# A nanobody at the charged and aromatic face of a Corallococcus protein

An arginine reaches out from a strand of the DUF4440 domain-containing protein of Corallococcus, offering both a positive charge and a long side chain to lean against. It belongs to a site that also includes aromatic and leucine side chains from the helices and a polar loop. Here a script mutated a nanobody against that site, always building on the best design so far. All structures and outcomes were computed, and real binding could differ.

Target sequence: MASVDTDRQQLTALLEQYRRGFESLDVARLQALWDREYPQLLYVPQERARPIRGWVGISQYYDALRTHLERGSRMSLEDMALDVMGEVAFAFFTYHFEGERVDGAGTFTNDGRVSFVFHRKAGEWRAIHYHESAPGSR

Starting nanobody: QVQLVESGGGLVQAGGSLRLSCAASGSDLGLYRNGWYRQAPGKQRELVAAINPGGRIKYADSVKGRFTLSRDNAKNTVYLQMNSLKPEDTAVYYCNVEMRFVYWGQGTQVTVSS

This is the structural model for those sequences.
């Protein structure tokens, strides 16, 4: 059985995979985070009026990156909290995302607050739930 | 899905006016930066006007004083009032919104004849 330290290392690597996936617009890298077979998959992006349920919807959401994002992305994660509770793990973080606008008139930016839930399946951690909100005003 | 639909384009004489609309569905525009861009034949797409979540508006120098951007949060719609139109304003006008992704509308043609 994996130790809590080993679990934290694996989960930290998954969060880095998330960051790099958005930074490089790597759809396959983002899709690989997920347990595609989990029946109660849920994805709540900050900009959608309704949650996305099930793998087809999540996969399509990530596929849309190539048609909707500006190029030249940078992604950073901050305020990391990671809690391993047996076969389930919870991560929280905030992110800052930057891209170049097509008109060359500066940086497109987006910030978010994320709760990410993973479960252990066959010795590997996989995502099963994602919730994102826009930051409050300051 | 987040969708943007532009309307209000058309043919107008120089000196005339048009009002463009960008109606959004699937998300709340007021939380994000909304922009109008235009692209004339053979040219790069350029910013015309943008409104930030806090309501601050920026205009391209070429349209200042002639164009007015507004947002109606209740209708989830952004408007571009274009007055004193010139032939050089002829272009396809696109709206966008900068959310988790950047979403674009299909564009609406504005043609200003002399």

Numbering runs sequentially along each chain rather than by an antibody scheme. Mutations always refer to the nanobody, and CDR1 to CDR3 are its variable loops.

## Where CDR1 and CDR3 meet the target

Step 1, Gly26Val + Arg100Asp + Val102Ser, was predicted to be strongly deleterious, leaving no reliable binding pose. In CDR3, Arg100 had formed a salt bridge with the target's Glu132 and hydrogen bonds with its Tyr18 and Tyr95. Aspartate would face that glutamate with a like charge, a plausible problem, though the other mutations may have contributed.

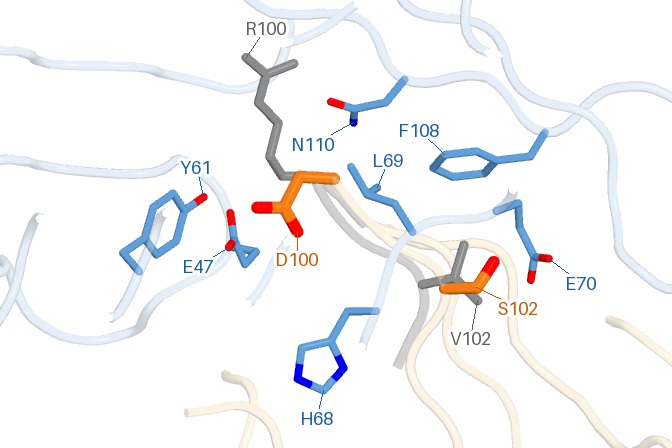
Arg100Asp and Val102Ser overlaid on the earlier pose near target Glu47, His68 and Asn110, with old side chains gray, new ones orange and target residues blue. Throughout, dashed lines are the polar contacts of just the one model drawn; the discussion ignores those that don't recur across predictions.

With Gly26Trp + Tyr32Gln + Arg33Trp in step 2, predicted binding fell sharply and the placement became uncertain. In CDR1, Gly26 had made a backbone hydrogen bond with the target's Ala49, while Tyr32 hydrogen-bonded to target Gln46 and rested on Glu47. Tryptophan may have crowded the backbone pairing, and glutamine offers no ring to lay against the target's loop.

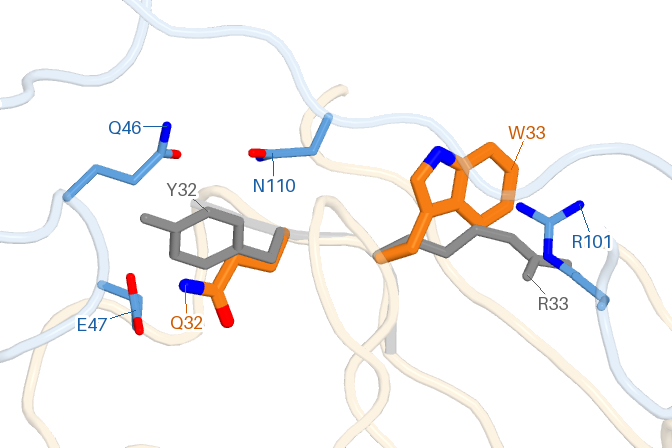
Tyr32Gln and Arg33Trp superimposed on the earlier pose, with target Gln46, Glu47 and Arg101.

Step 3 tried Ser27Asp + Glu98Leu + Phe101Tyr, which was predicted to bind far more weakly. No dependable complex emerged. The nanobody's Glu98 had formed a salt bridge with the target's Arg101, which leucine cannot do. Aspartate also brought negative charge to where Ser27 had hydrogen-bonded with the backbone of target Glu47.

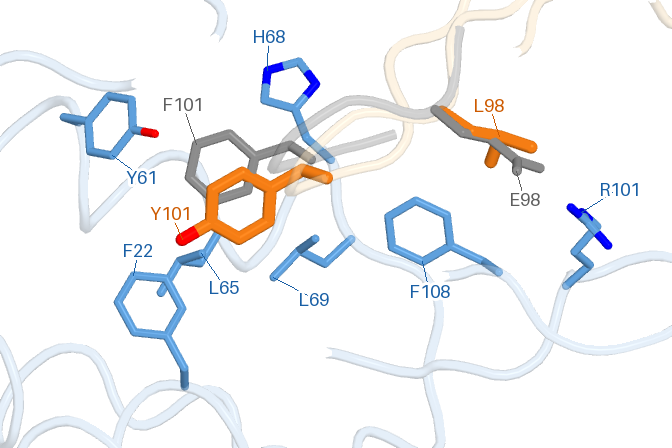
Phe101Tyr and Glu98Leu placed on the earlier pose among target Tyr61, Leu65, His68 and Arg101.

Leu31Ile + Arg33Tyr + Val102Ile, in step 4, was predicted to diminish binding greatly, again without a settled pose. On the nanobody, Leu31 had no lasting contact, Arg33 lay against the like-charged target Arg101, and Val102 touched target Glu70 and Phe108 while bonding backbone to backbone with His68. These contacts do not readily explain so large a loss.

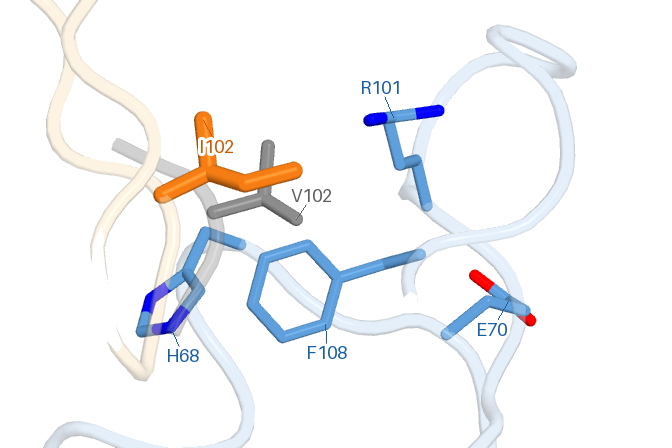
Val102Ile beside target His68, Glu70, Arg101 and Phe108.

## The aromatic pocket and its rim

In step 5, Gly26Phe + Arg33Lys + Phe101Ile was predicted to be highly deleterious. The nanobody's Phe101 had nestled among the target's Tyr61, Leu65, His68 and Leu69, and the variant could not be placed with confidence. Isoleucine may fill that pocket poorly, although a bulky replacement for Gly26 was also a suspect.

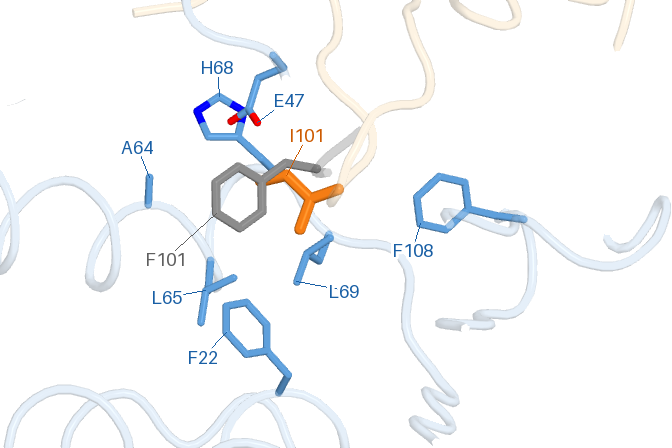
Phe101Ile overlaid on the earlier pose, with target Phe22, Leu65, His68 and Leu69.

Much weaker binding was predicted for step 6, Arg100Lys + Val102Ala + Tyr103Leu, whose pose was unresolved. Lysine keeps the charge of the nanobody's Arg100 but lacks its flat, hydrogen-bonding guanidinium group. Leucine cannot reproduce the hydrogen bond from Tyr103 to the target's Glu47. Either loss could have mattered.

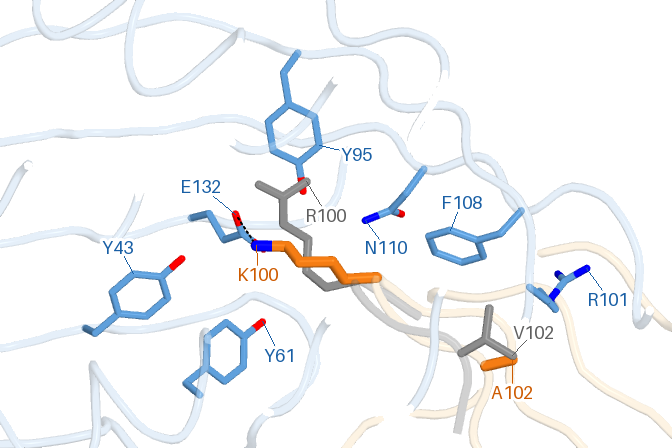
Arg100Lys and Val102Ala with target Tyr95, Phe108, Asn110 and Glu132.

Step 7 introduced Tyr32Trp + Met99Ala + Phe101Trp and was predicted to boost binding. Trp101 kept the phenylalanine's packing against target Leu65, His68 and Leu69, reached further to Phe22, Leu25 and Phe97, and hydrogen-bonded to Tyr61. Its larger ring and indole NH appeared to suit a greasy pocket with a polar edge.

Trp32 traded the tyrosine's hydrogen bonds for packing against target Gln46, Glu47 and Ala134. Ala99 still touched target Glu47 and added a backbone hydrogen bond to Asn110. Elsewhere, Arg100 lost its bond to target Tyr18, and the nanobody's Val102 lost its bond to His68. No single mutation could be credited, and all three were carried forward.

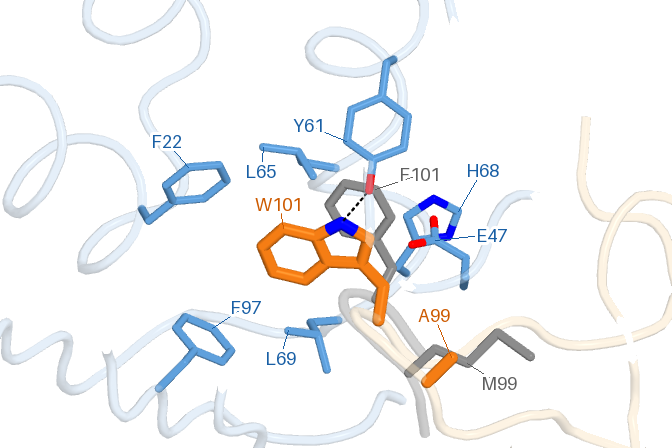
Phe101Trp and Met99Ala with target Phe22, Glu47, Tyr61, Leu65 and Phe97.

Ser27Tyr + Glu98Phe + Trp101Leu followed in step 8 and was predicted to bind far more weakly than the new best design so far. The pose was unreliable, but the chemistry suggested reasons: phenylalanine cannot pair with the charge of target Arg101, and leucine lacks both the reach of tryptophan and its donor for target Tyr61.

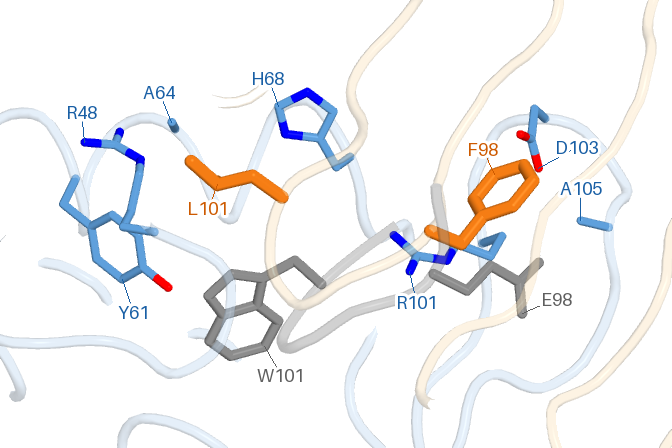
Trp101Leu and Glu98Phe with target Tyr61, His68 and Arg101.

For step 9, Ser27Arg + Val102Gln + Tyr103Thr, the prediction was a steep drop in binding with no clear pose. The nanobody's Val102 had been resting on target Leu69 and Phe108, a nonpolar surface probably ill suited to glutamine. Threonine may have been too short to bridge target Glu47 and His68 as Tyr103 did.

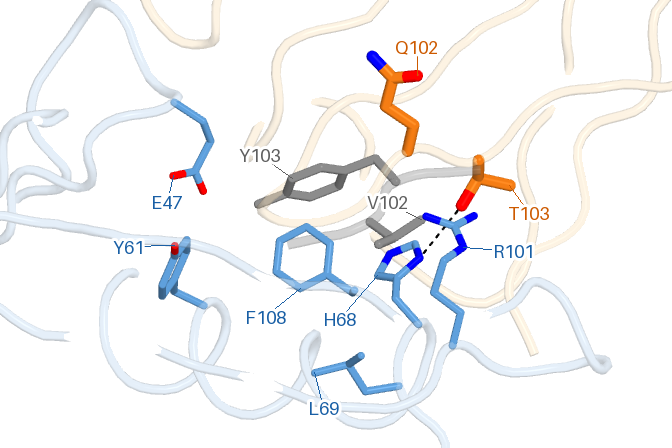
Val102Gln and Tyr103Thr near target Glu47, His68, Leu69 and Phe108.

Step 10 made the single mutation Val102Pro, which was predicted to be strongly beneficial. Proline kept the valine's contacts with target Leu69 and Phe108 and added His68 and Arg101. Nearby, the nanobody's framework residue Trp104 gained a hydrogen bond to the backbone of target His68, while Arg33 no longer sat close to target Arg101. Proline's ring may both fit this surface and hold CDR3 in a useful shape. It was retained.

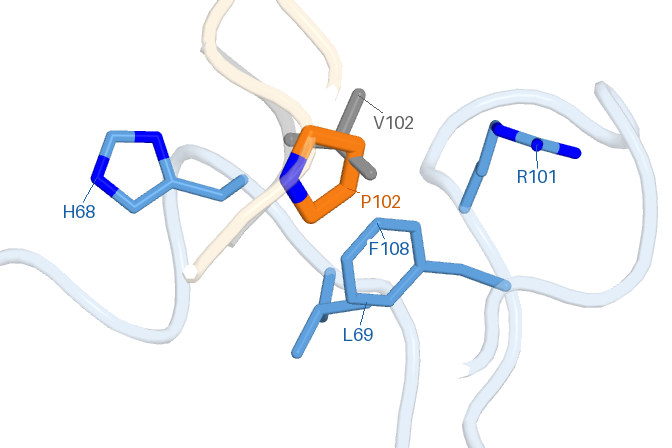
Val102Pro among target His68, Leu69, Arg101 and Phe108.

## CDR2 and the polar contacts of CDR3

Arg56Lys, tested alone in step 11, was predicted to be neutral. Neither side chain at this CDR2 position made steady contact with the target, and the charge was unchanged. The best design so far stayed as it was.

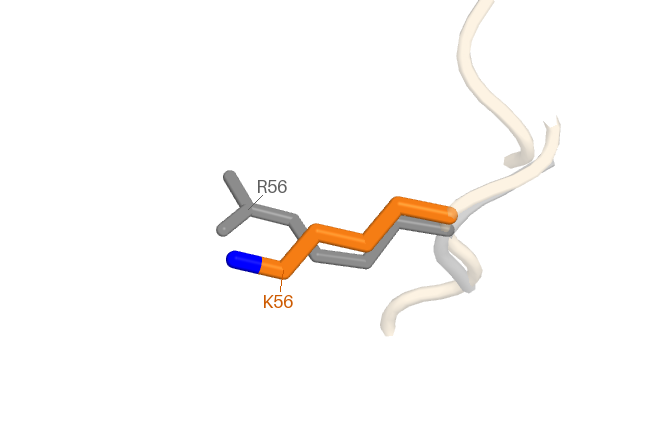
Arg56Lys, with no target residue near enough to draw.

Step 12 combined Trp32His + Glu98Leu + Arg100Phe and was predicted to diminish binding severely, with no trustworthy pose. It removed the charges that had paired nanobody Glu98 with target Arg101 and nanobody Arg100 with target Glu132. Hydrophobic replacements probably served those partners poorly, and histidine offered less surface than Trp32 to the target's Gln46 and Glu47.

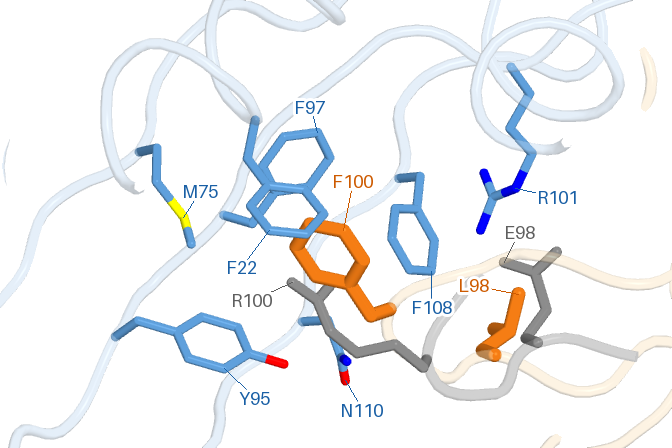
Arg100Phe and Glu98Leu with target Phe22, Tyr95, Arg101 and Phe108.

In step 13, Arg100Pro by itself was predicted to bind much more weakly. Proline still touched target Gln46, Glu47 and Asn110, but the salt bridge to Glu132 and the hydrogen bonds to Tyr95 and Asn110 were gone. The nanobody's Gly26 and Ala99 also lost their backbone bonds to the target. This pointed to arginine as an anchor, though proline may also have distorted the loop.

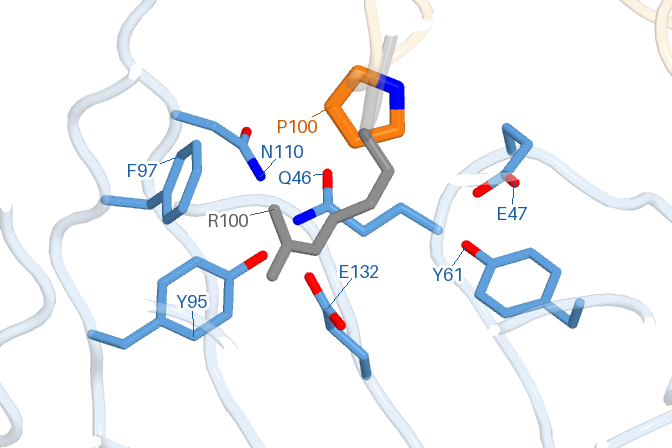
Arg100Pro with target Gln46, Glu47, Tyr95, Asn110 and Glu132.

Glu98Ile + Pro102Leu + Tyr103His, in step 14, was predicted to be very deleterious and gave no convincing complex. Isoleucine removed the charge facing target Arg101, leucine gave up proline's rigidity, and histidine may not have reached target Glu47. Their shares of the loss could not be separated.

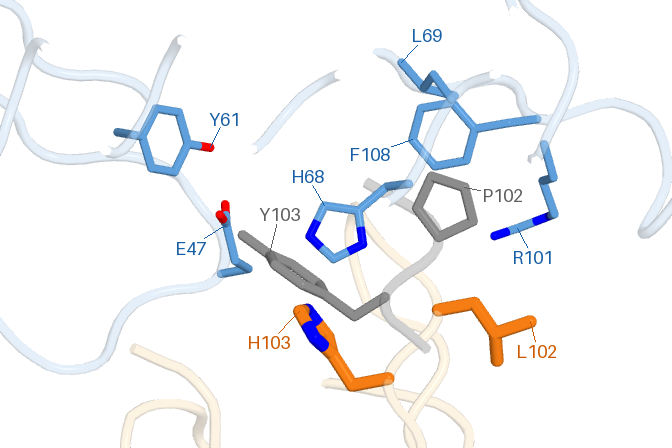
Pro102Leu and Tyr103His near target Glu47, His68, Leu69 and Phe108.

## In and around the binding loops

Step 15, Arg33Glu + Asn34Ser + Arg56Lys, was predicted to bind more tightly, and all three mutations were kept. None of these positions had steady target contacts before or after, so direct interactions did not explain the gain. Since Arg56Lys alone had been neutral, the CDR1 mutations were the likelier source. Glu33 might suit the charge of target Arg101 at a distance, but that was not isolated.

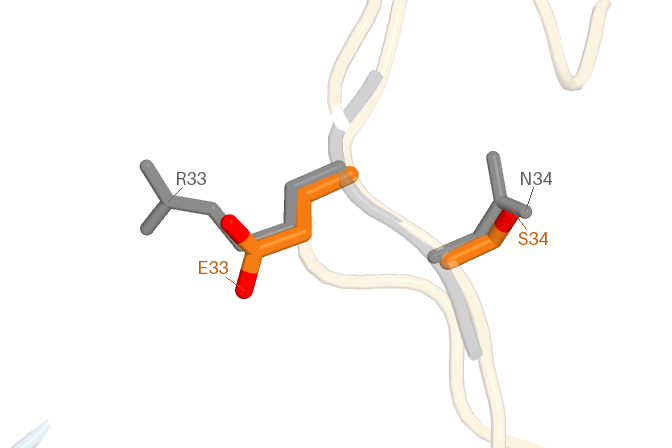
Arg33Glu and Asn34Ser, with no target residue within drawing range.

A large loss of binding was predicted in step 16, for Glu98Asp + Trp101Met + Pro102Thr. Asp98 preserved the salt bridge to target Arg101 and the contact with Phe108. Met101, however, touched only target Leu65 and Leu69, giving up Phe22, His68, Phe97 and the bond to Tyr61. Thr102 lost proline's contacts with target His68 and Arg101. Poorer filling of the pocket and its rim seemed the likeliest cause.

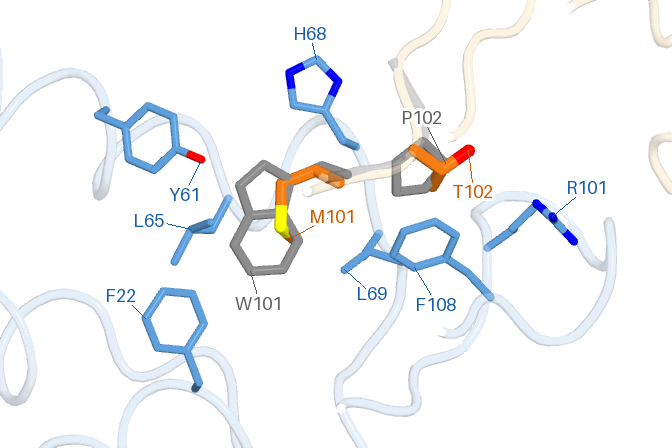
Trp101Met and Pro102Thr with target Phe22, Tyr61, Leu65, His68 and Phe108.

Step 17 tested Ser27Arg alone, which was predicted to diminish binding. Arginine lay along target Glu47, Arg48 and Ala49 but lacked the serine's hydrogen bond to the Glu47 backbone. The bond between nanobody Gly26 and target Ala49 also vanished, as did Trp32's contact with target Gln46. The long side chain apparently disturbed a close fit between the loops.

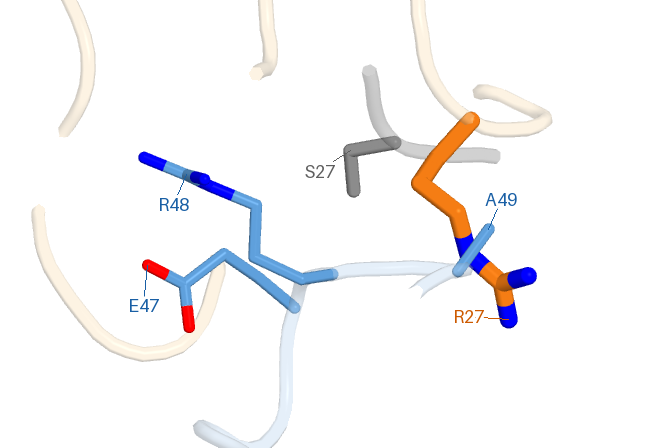
Ser27Arg alongside target Glu47, Arg48 and Ala49.

With Gly26Ala + Pro102Thr + Tyr103His in step 18, binding was predicted to be far weaker, and the pose was uncertain. Even a methyl group might hinder Gly26's backbone pairing with target Ala49. The other mutations, however, replaced both nanobody rings flanking Trp101's partner, target His68, at positions 102 and 103, so the cause remained open.

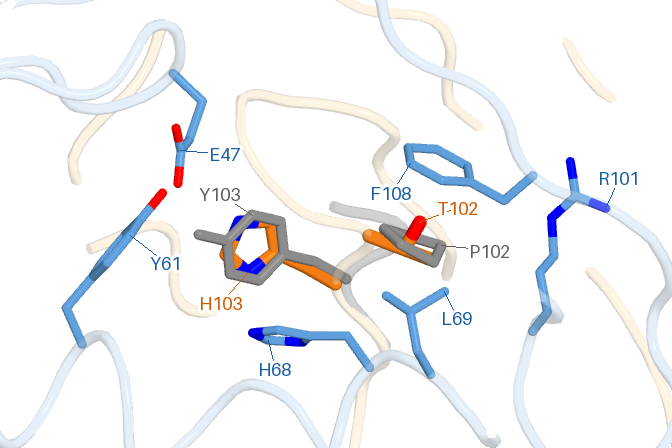
Pro102Thr and Tyr103His superimposed on the earlier pose, with target Glu47, His68, Leu69 and Phe108.

## What this target wants

The best design overall came from step 15 and carried Tyr32Trp + Arg33Glu + Asn34Ser + Arg56Lys + Met99Ala + Phe101Trp + Val102Pro. It was predicted to bind far more tightly than the starting nanobody, with a confidently modelled interface.

Final nanobody: QVQLVESGGGLVQAGGSLRLSCAASGSDLGLWESGWYRQAPGKQRELVAAINPGGKIKYADSVKGRFTLSRDNAKNTVYLQMNSLKPEDTAVYYCNVEARWPYWGQGTQVTVSS

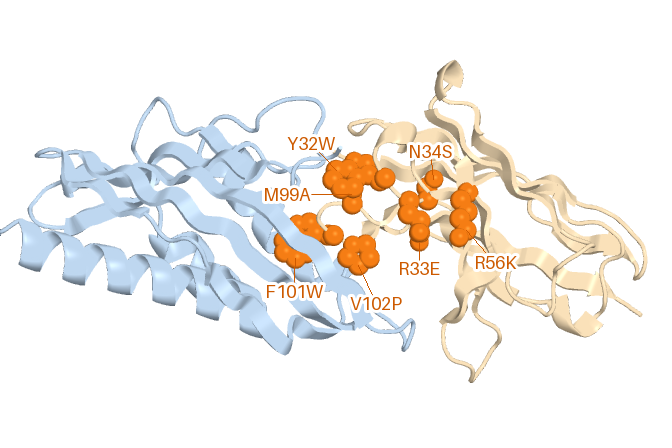
The whole final complex, with the target pale blue, the nanobody pale orange and side chains that differ from the start as orange spheres.

The predictions favor an interface carried by CDR3. Nanobody position 98 suits an acid facing target Arg101, and position 100 an arginine reaching target Glu132, Tyr95 and Asn110. Position 101 suits tryptophan, filling the pocket of target Phe22, Leu65, His68, Leu69 and Phe97 while bonding to Tyr61. Proline is favored at 102, against target Phe108, and tyrosine at 103, between target Glu47 and His68. The single mutations at 100 and 102 gave the clearest evidence; the other CDR3 preferences were inferred from combinations.

Around that core, the favored design keeps small Gly26 and Ser27 for hydrogen bonds to the target's backbone, with Trp32 against target Gln46 and Glu47. Its framework adds support through Trp104 on target His68 and a salt bridge from Arg45 to target Asp103. The predictions argue against bulk at nanobody positions 26 and 27, against removing the charges at 98 and 100, and against trading the rings at 101 to 103 for smaller or more flexible side chains.